Client: The target is the protein-tyrosine-phosphatase from Ferrithrix thermotolerans: MKKVADLKIAVVCAGNICRSPMAEAILKDEINKRGLTWEVASRGTGSWHQGDGADPRAIETLKRHRLDASYHRAQRFSDDDFSVFDWILVMDKENLEALRSRAKNPDMVSKIHLYLELAGSKGPLREVPDPYFGGTDNFEAVFQLLRRYTPDLIDRILAQE

The starting minibinder is: QNDAIGFMVLEVPEGEEEDLREALEAFKESVKKDGLEVAYIMQRDGDYVYAYTFLYPREDDER

Here is the predicted structure of the unmutated complex.
Amino acid sequence: MKKVADLKIAVVCAGNICRSPMAEAILKDEINKRGLTWEVASRGTGSWHQGDGADPRAIETLKRHRLDASYHRAQRFSDDDFSVFDWILVMDKENLEALRSRAKNPDMVSKIHLYLELAGSKGPLREVPDPYFGGTDNFEAVFQLLRRYTPDLIDRILAQE
Amino acid sequence: QNDAIGFMVLEVPEGEEEDLREALEAFKESVKKDGLEVAYIMQRDGDYVYAYTFLYPREDDER
Repeated sequence: MKKVADLKIAVVCAGNICRSPMAEAILKDEINKRGLTWEVASRGTGSWHQGDGADPRAIETLKRHRLDASYHRAQRFSDDDFSVFDWILVMDKENLEALRSRAKNPDMVSKIHLYLELAGSKGPLREVPDPYFGGTDNFEAVFQLLRRYTPDLIDRILAQE
Repeated sequence: QNDAIGFMVLEVPEGEEEDLREALEAFKESVKKDGLEVAYIMQRDGDYVYAYTFLYPREDDER
């Protein structure tokens, strides 16, 4: 088992161009502010956008908050990723189901968590809404949602390690 | 830092989504004079639509 200082975290949405690249950038920023050295990557449950950059609206939203995802290239979550990552954080219940159906044992299943649920969100707010079909305001709302809960997410991970 | 200063989860019956959207756009406009912005995203869950709504300060880009 890895020590807390060496954690590898995957954030996962469907296409790996909107929610998970934004979550990756926000999580990296908070990790850096805390002086942690965790590794963060993002993946998609599907391959529709394999090799694509993040959605321009996601990039622009991050830029308004002085964050960068211009490096991002969409990549499907591979079966080997279950062994690579210590924590696998999904955006919604469809993502959760997709990865659970591919997990081959209880140890793999135990790594998979809803991002907002792990962060302590309650009630209906347990999934990160998909902004893909909305306008710029939807991307800002997803950014604010992720940024609001990411500190709590990190605290919860630290408490379990 | 542009942290939200207000967060609301608004709930309406499924058939009232467009009424909620109109109200949120009016609210967004009404707070501009106070140097505030609103961002929201809607998601349907069962018989309800939820609006995750954030109120935050306008970014200061003159410093």

Consultant: Every structure and binding outcome here comes from prediction, not measurement.

Client: Does predicted binding get worse or better with Phe7Asp in the binder?

Consultant: Most likely neither. Phe7, on the first strand, rests against the target's Leu125 and Arg148, whereas Asp only grazes Arg148. Binder Asn2 also loses a backbone hydrogen bond to target Arg147, while binder Tyr56 gains contact with target Gln144. The aromatic ring seems dispensable, and the starting design remains the current lead.

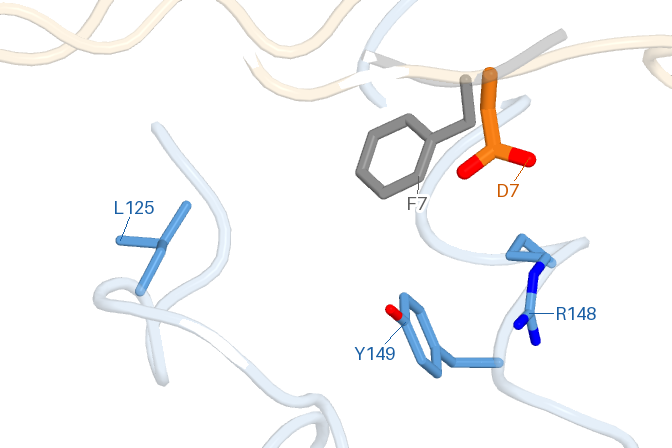
Phe7Asp beside target Leu125, Arg148 and Tyr149, with the old side chain gray, the new one orange and target residues blue. Only one of the repeated predictions is pictured each time, with dashes for its possible hydrogen bonds; a bond that most other predictions lack is treated as absent in the text.

Client: If Tyr40His were built, would it beat the current lead?

Consultant: Probably not; they'd be even. On the second strand, either ring only brushes the target's Asp137, Asn138 and Ala141, so the interface hardly changes.

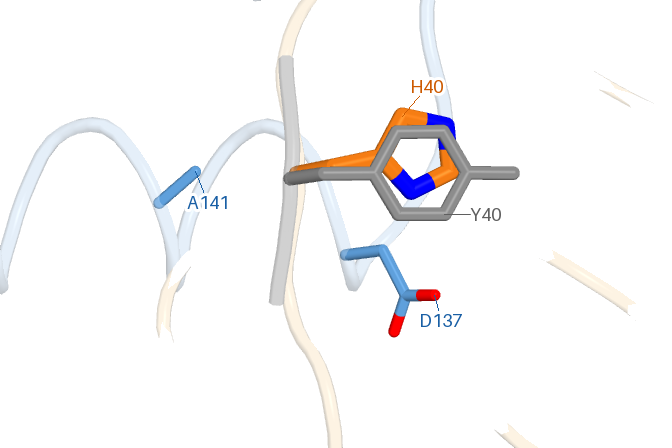
Tyr40His near target Asp137 and Ala141.

Client: Is Asp3Gln + Val38Arg expected to be a poorer binder than the current lead?

Consultant: Yes, it is predicted to be poorer. Asp3, in the N-terminal loop, forms a salt bridge with target Arg147 that neutral Gln cannot. Val38, on the second strand, grazes target Asp137, and Arg finds no lasting partner there. The binder's Asn2, Phe7 and Ile41 also lose contacts. The missing salt bridge is a plausible cause, but the mutations come together.

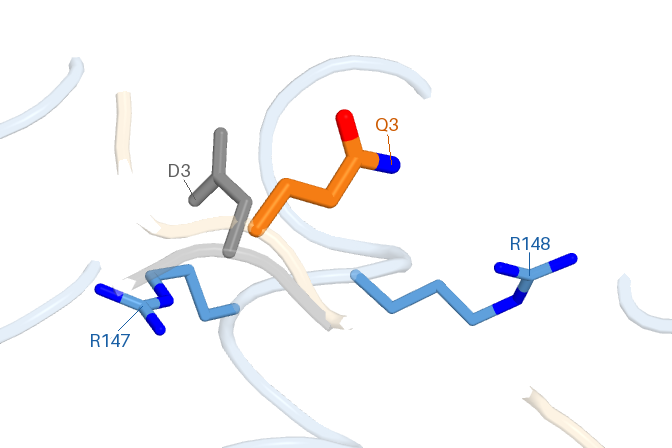
Asp3Gln with target Arg147 and Arg148.

Client: Does Tyr40Ile + Phe54Gln make modelled binding worse or better?

Consultant: Much worse, most likely, and no reliable bound arrangement emerges. Phe54, on the third strand, lies against Ala141, Gln144 and Leu145 of a target helix. Polar Gln would cover that largely hydrophobic patch poorly. Tyr40 makes only glancing contact, so I suspect position 54, though neither mutation is isolated.

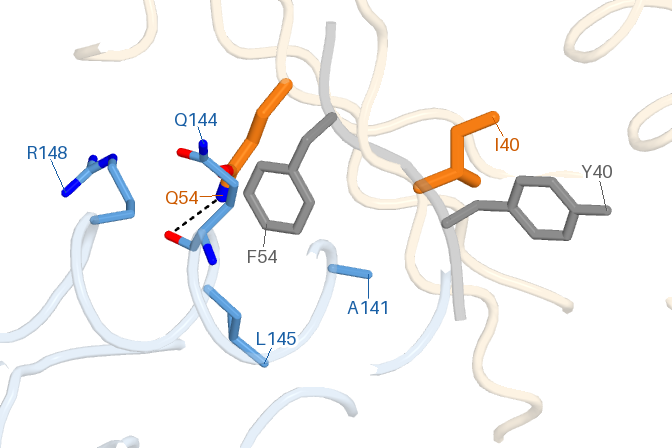
Tyr40Ile + Phe54Gln with target Ala141, Gln144, Leu145 and Arg148.

Client: Would Ala4Phe outdo the current lead?

Consultant: Probably not; it would fall far short. Ala4, in the N-terminal loop, just reaches target Gln144. With Phe, the binder cannot be placed with confidence, so there are no new contacts to read. A bulky ring may not fit where the loop passes the target's helix.

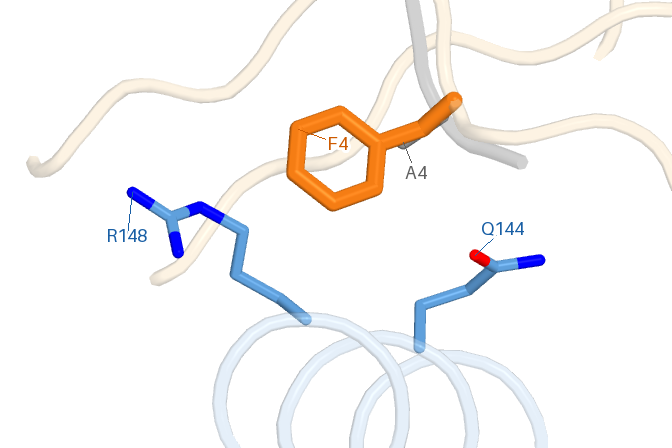
Ala4Phe near target Gln144 and Arg148.

Client: Is Gln1Leu modelled as a weaker binder than the current lead?

Consultant: No, it is predicted to be equivalent. Gln1 only skims the target's Lys33 and Arg147, and Leu holds no stable contact. The tip of the chain appears to contribute little.

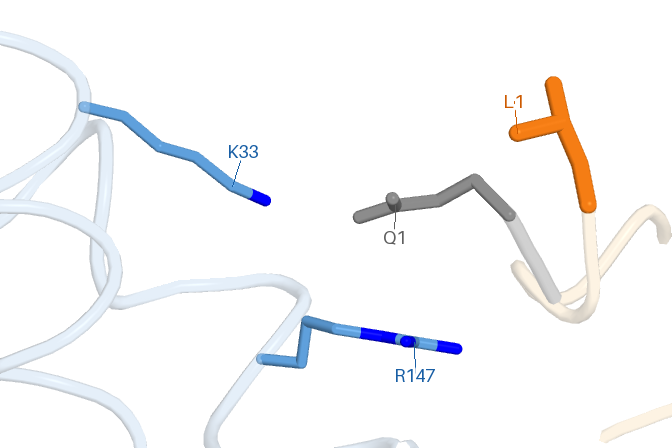
Gln1Leu with target Lys33 and Arg147.

Client: Does predicted binding get worse or better with Phe7Met?

Consultant: Better, most likely. Met keeps Phe's contact with target Leu125 but not with Arg148, and binder Val9 now settles against Leu125 too. As with Asp7, Asn2 loses its backbone hydrogen bond to target Arg147. A flexible hydrophobic chain may let the strand fit around Leu125 more closely than a rigid ring does, while Asp offers that leucine nothing. Phe7Met is carried forward in the current lead.

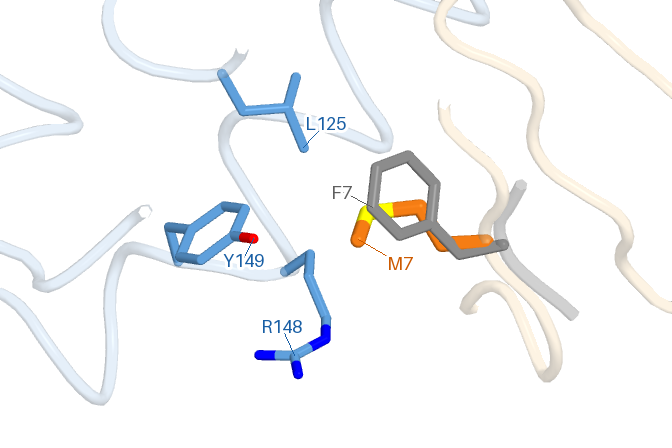
Phe7Met beside target Leu125, Arg148 and Tyr149.

Client: Assuming Val9Lys + Glu59Arg were built, would it beat the current lead?

Consultant: Probably not; it would be far behind, with no dependable placement on the target. Lys puts a charge where Val9 meets target Leu125. Glu59, in the C-terminal loop, grazes target Arg64, so Arg there could bring positive charges together. Either mutation, or both, could be responsible.

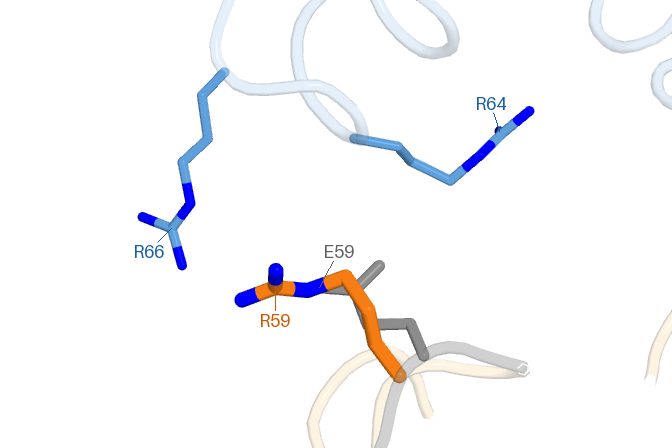
Glu59Arg near target Arg64 and Arg66.

Client: Is Asn2Phe + Asp3Glu expected to be a poorer binder than the current lead?

Consultant: Yes, poorer in the predictions. Asn2 touches target His65 and makes a backbone hydrogen bond to Gln144; Phe merely brushes Gln144 and Arg147. Glu3 keeps Asp's charge yet loses the salt bridge to target Arg147. Charge alone evidently doesn't secure that pairing, though either the longer side chain or its bulky new neighbor could be disturbing it.

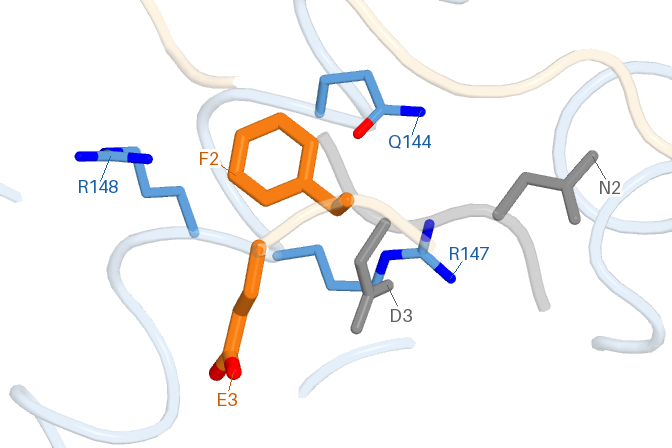
Asn2Phe + Asp3Glu with target Gln144, Arg147 and Arg148, the old binder laid onto the new pose.

Client: Which way does computed binding go with Gln1Asn + Asn2Leu?

Consultant: It most likely improves. Asn1 gives up Gln's faint contacts with the target's Arg66 and Arg147. Leu2 loses the contact with target His65 but keeps the hydrogen bond to Gln144, which uses the backbone and so needs no polar side chain. These contacts don't explain the gain, and neither mutation can be credited alone. Both join Met7 in the current lead.

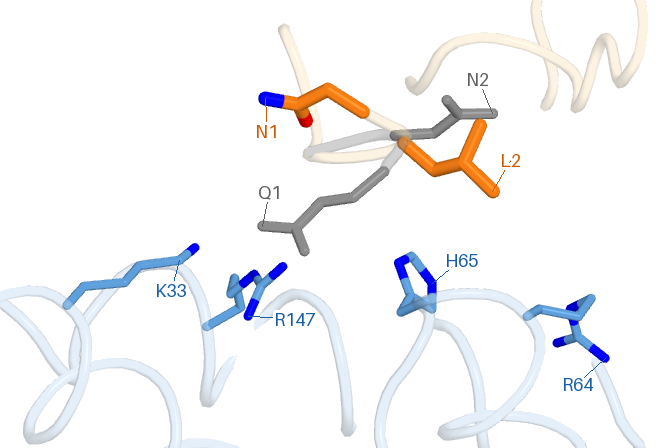
Gln1Asn + Asn2Leu with target Lys33, Arg64, His65 and Arg147.

Client: Would Tyr56Arg + Asp61Arg be predicted to bind better than the current lead?

Consultant: No; it is expected to fall well short. Tyr56, on the third strand, lies against target Glu140. Arg keeps that contact and adds a salt bridge, but sits close to the target's positively charged Arg64. Asp61, in the C-terminal loop, has no stable contact, while Arg61 grazes Arg64 as well. Repulsion may contribute, though this pair can't tell us which mutation matters.

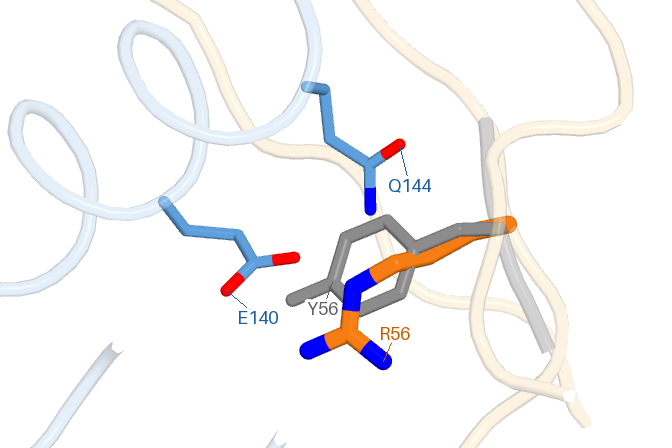
Tyr56Arg with target Glu140 and Gln144.

Client: Is Ala39Val + Tyr40Trp predicted to be a poorer binder than the current lead?

Consultant: Yes, much poorer, as modelled. Ala39, on the second strand, sits against the target's Glu140 and Ala141, and Val reaches Asp137 too. Trp40 keeps only a slight touch on Ala141. The binder shifts: its Ile41 leaves target Pro131 and Asn138 for Leu145, and its Asp45 meets target Pro124. The added bulk may push the strand out of place.

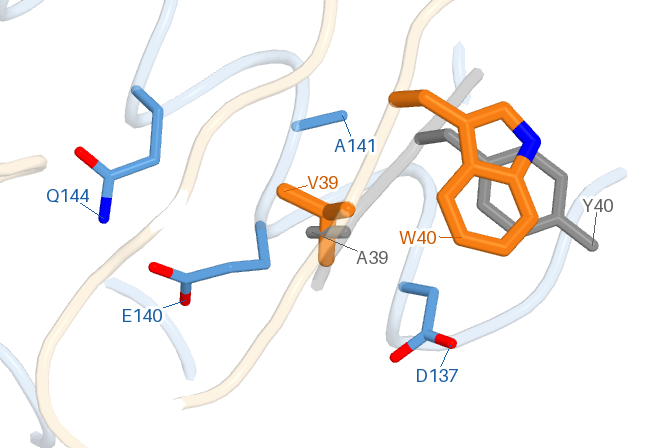
Ala39Val + Tyr40Trp with target Asp137, Glu140, Ala141 and Gln144.

Client: Does Ala39Val + Tyr56Arg leave modelled binding worse or better?

Consultant: Far worse, most likely. Val39 keeps Ala's contacts, and Arg56 trades Tyr's packing on target Glu140 for a salt bridge. Binder Glu25 moves away from target Asp137, but other negative charges approach each other: binder Glu37 nears Asp137, and binder Asp45 nears target Glu127. Binder Met7 also gains contact with target Tyr149. No repulsion from Arg64 appears, so that cannot explain every result with Arg56.

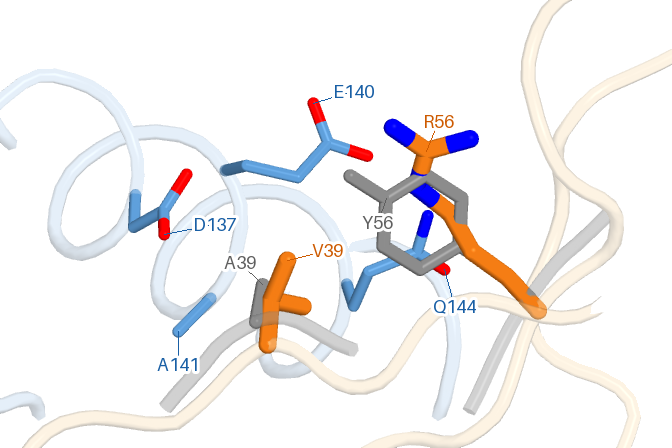
Ala39Val + Tyr56Arg with target Asp137, Glu140, Ala141 and Gln144.

Client: If Gln43His + Glu62Asp were built, would it overtake the current lead?

Consultant: Probably not; it would fall short. At position 43, on the second strand, His rests on target Pro129 as Gln does. Near the C-terminus, neither Glu62 nor Asp62 holds onto the target. The contacts leave this drop unexplained.

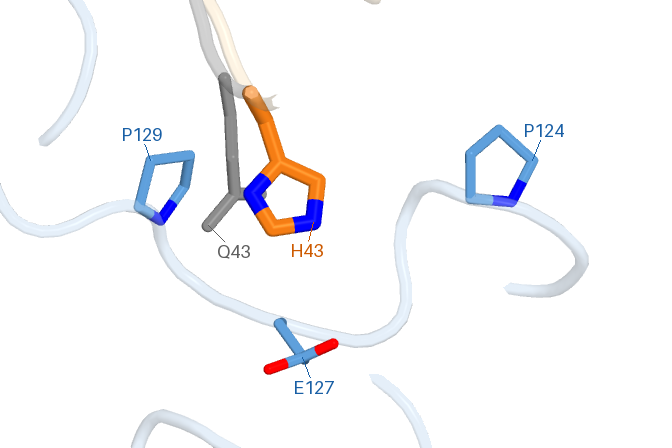
Gln43His near target Pro124, Glu127 and Pro129.

Client: Is Tyr56Arg alone modelled as a weaker binder than the current lead?

Consultant: Yes, it is expected to be far weaker. Arg again packs against target Glu140 and forms the salt bridge, close to target Arg64, which binder Glu59 now also touches. This step shows that the mutation is enough by itself for a large predicted loss. An exposed salt bridge often gains little, because both charges must shed water, and here it may not repay the loss of Tyr's broad, rigid ring.

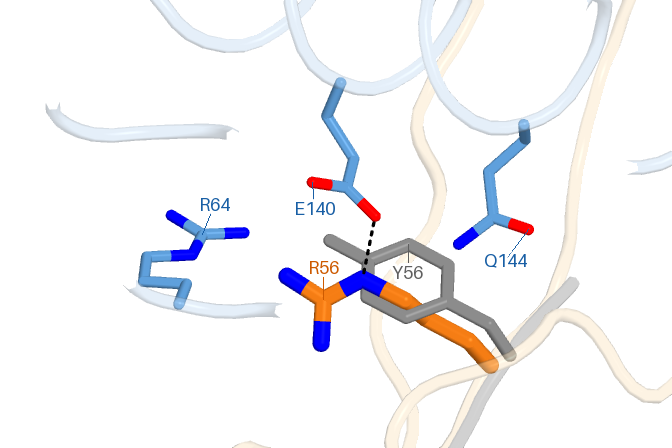
Tyr56Arg with target Arg64, Glu140 and Gln144.

Client: And does predicted binding get worse or better with Ala39Val alone?

Consultant: Much worse, most likely. Val keeps the contacts with the target's Glu140 and Ala141 and adds Asp137, while binder Glu25 draws away from Asp137's like charge. That sounds favorable, so the contacts alone don't account for the loss. My inference is that the strand lies so close to the target's helix that even two extra methyl groups spoil the fit. That agrees with both pairs containing Val39.

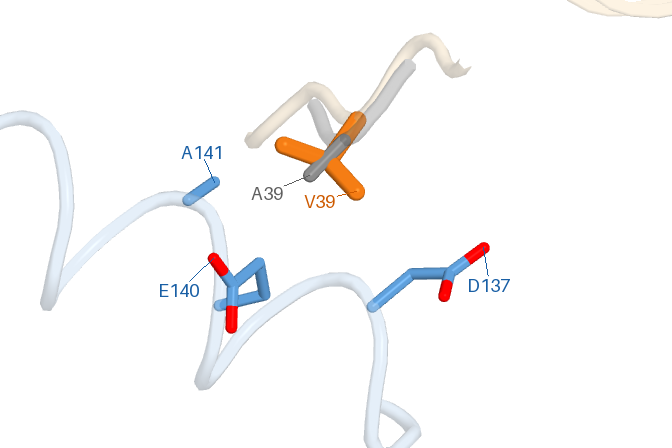
Ala39Val with target Asp137, Glu140 and Ala141.

Client: Assuming Tyr52Ile + Tyr56Arg were built, would it beat the current lead?

Consultant: Probably not; it would fall short. Tyr52, on the third strand, lies against the target's Pro124, Leu125 and Pro129 and hydrogen-bonds to Pro124's backbone. Ile loses Pro124, keeps Leu125 and Pro129, and reaches Leu145. Arg56 again pairs with target Glu140 near Arg64. The predicted loss is smaller than with Tyr56Arg alone, so Ile52 may compensate in part through hydrophobic packing, but we have no result for it with Tyr56 retained.

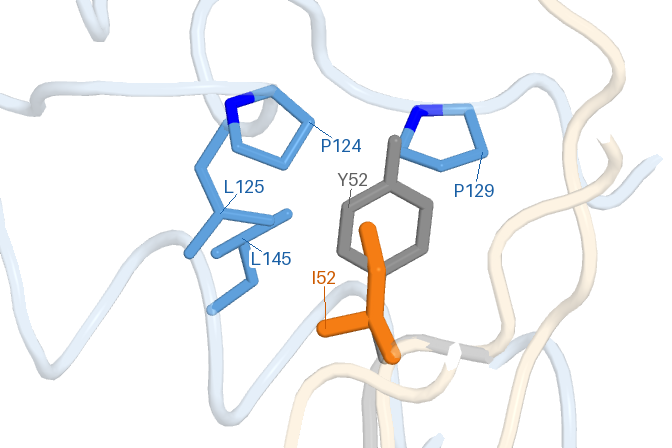
Tyr52Ile with target Pro124, Leu125, Pro129 and Leu145.

Client: Which design comes out best overall?

Consultant: The one carrying Gln1Asn + Asn2Leu + Phe7Met. It is predicted to bind far better than the starting design, with a confidently modelled interface.

Its sequence is: NLDAIGMMVLEVPEGEEEDLREALEAFKESVKKDGLEVAYIMQRDGDYVYAYTFLYPREDDER

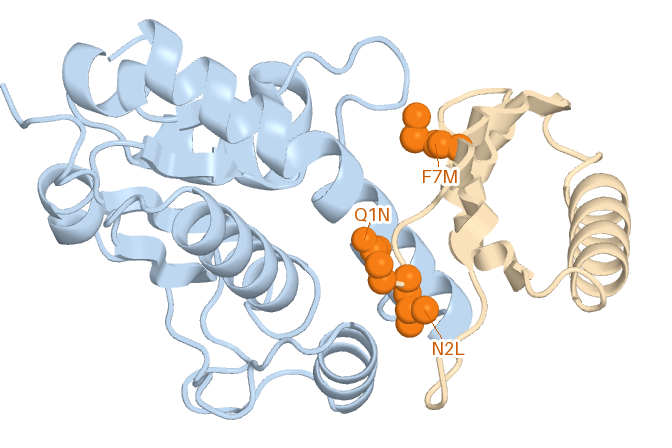
The whole final complex, with the target pale blue, the binder pale orange and side chains that differ from the start as orange spheres.

Client: What does this target want from a binder?

Consultant: The predictions favor a largely hydrophobic sheet laid across the target's loop from Pro124 to Pro131 and its helix from Asp137 to Tyr149. Against the loop, the binder's Val9 meets Leu125, Ile41 covers Pro129 and Pro131, Gln43 touches Pro129, and Tyr50 and Tyr52 rest on Pro124. Against the helix, the predictions favor tiny Ala39 beside Glu140 and Ala141, and Tyr56 on Glu140. Phe54 covers Ala141, Gln144 and Leu145, though its importance is inferred from its contacts and a paired mutation. Position 7 does best with flexible Met, which in the final model rests on target Arg148.

At the edges, the favored design has backbone hydrogen bonds from Leu2 and small Ala4 to target Gln144, and salt bridges from Asp3 to target Arg147 and from Lys28 to target Asp137. Positions 1 and 40 tolerate the single mutations tried.

The clearest things to avoid are added bulk at binder positions 4 and 39, and Arg at 56. Paired mutations also suggest caution about a charge at 9, a polar residue at 54, disturbing Asp3, and positive charges near target Arg64. On this surface, an extra contact or salt bridge is no guarantee of better predicted binding; close fit seems to matter more.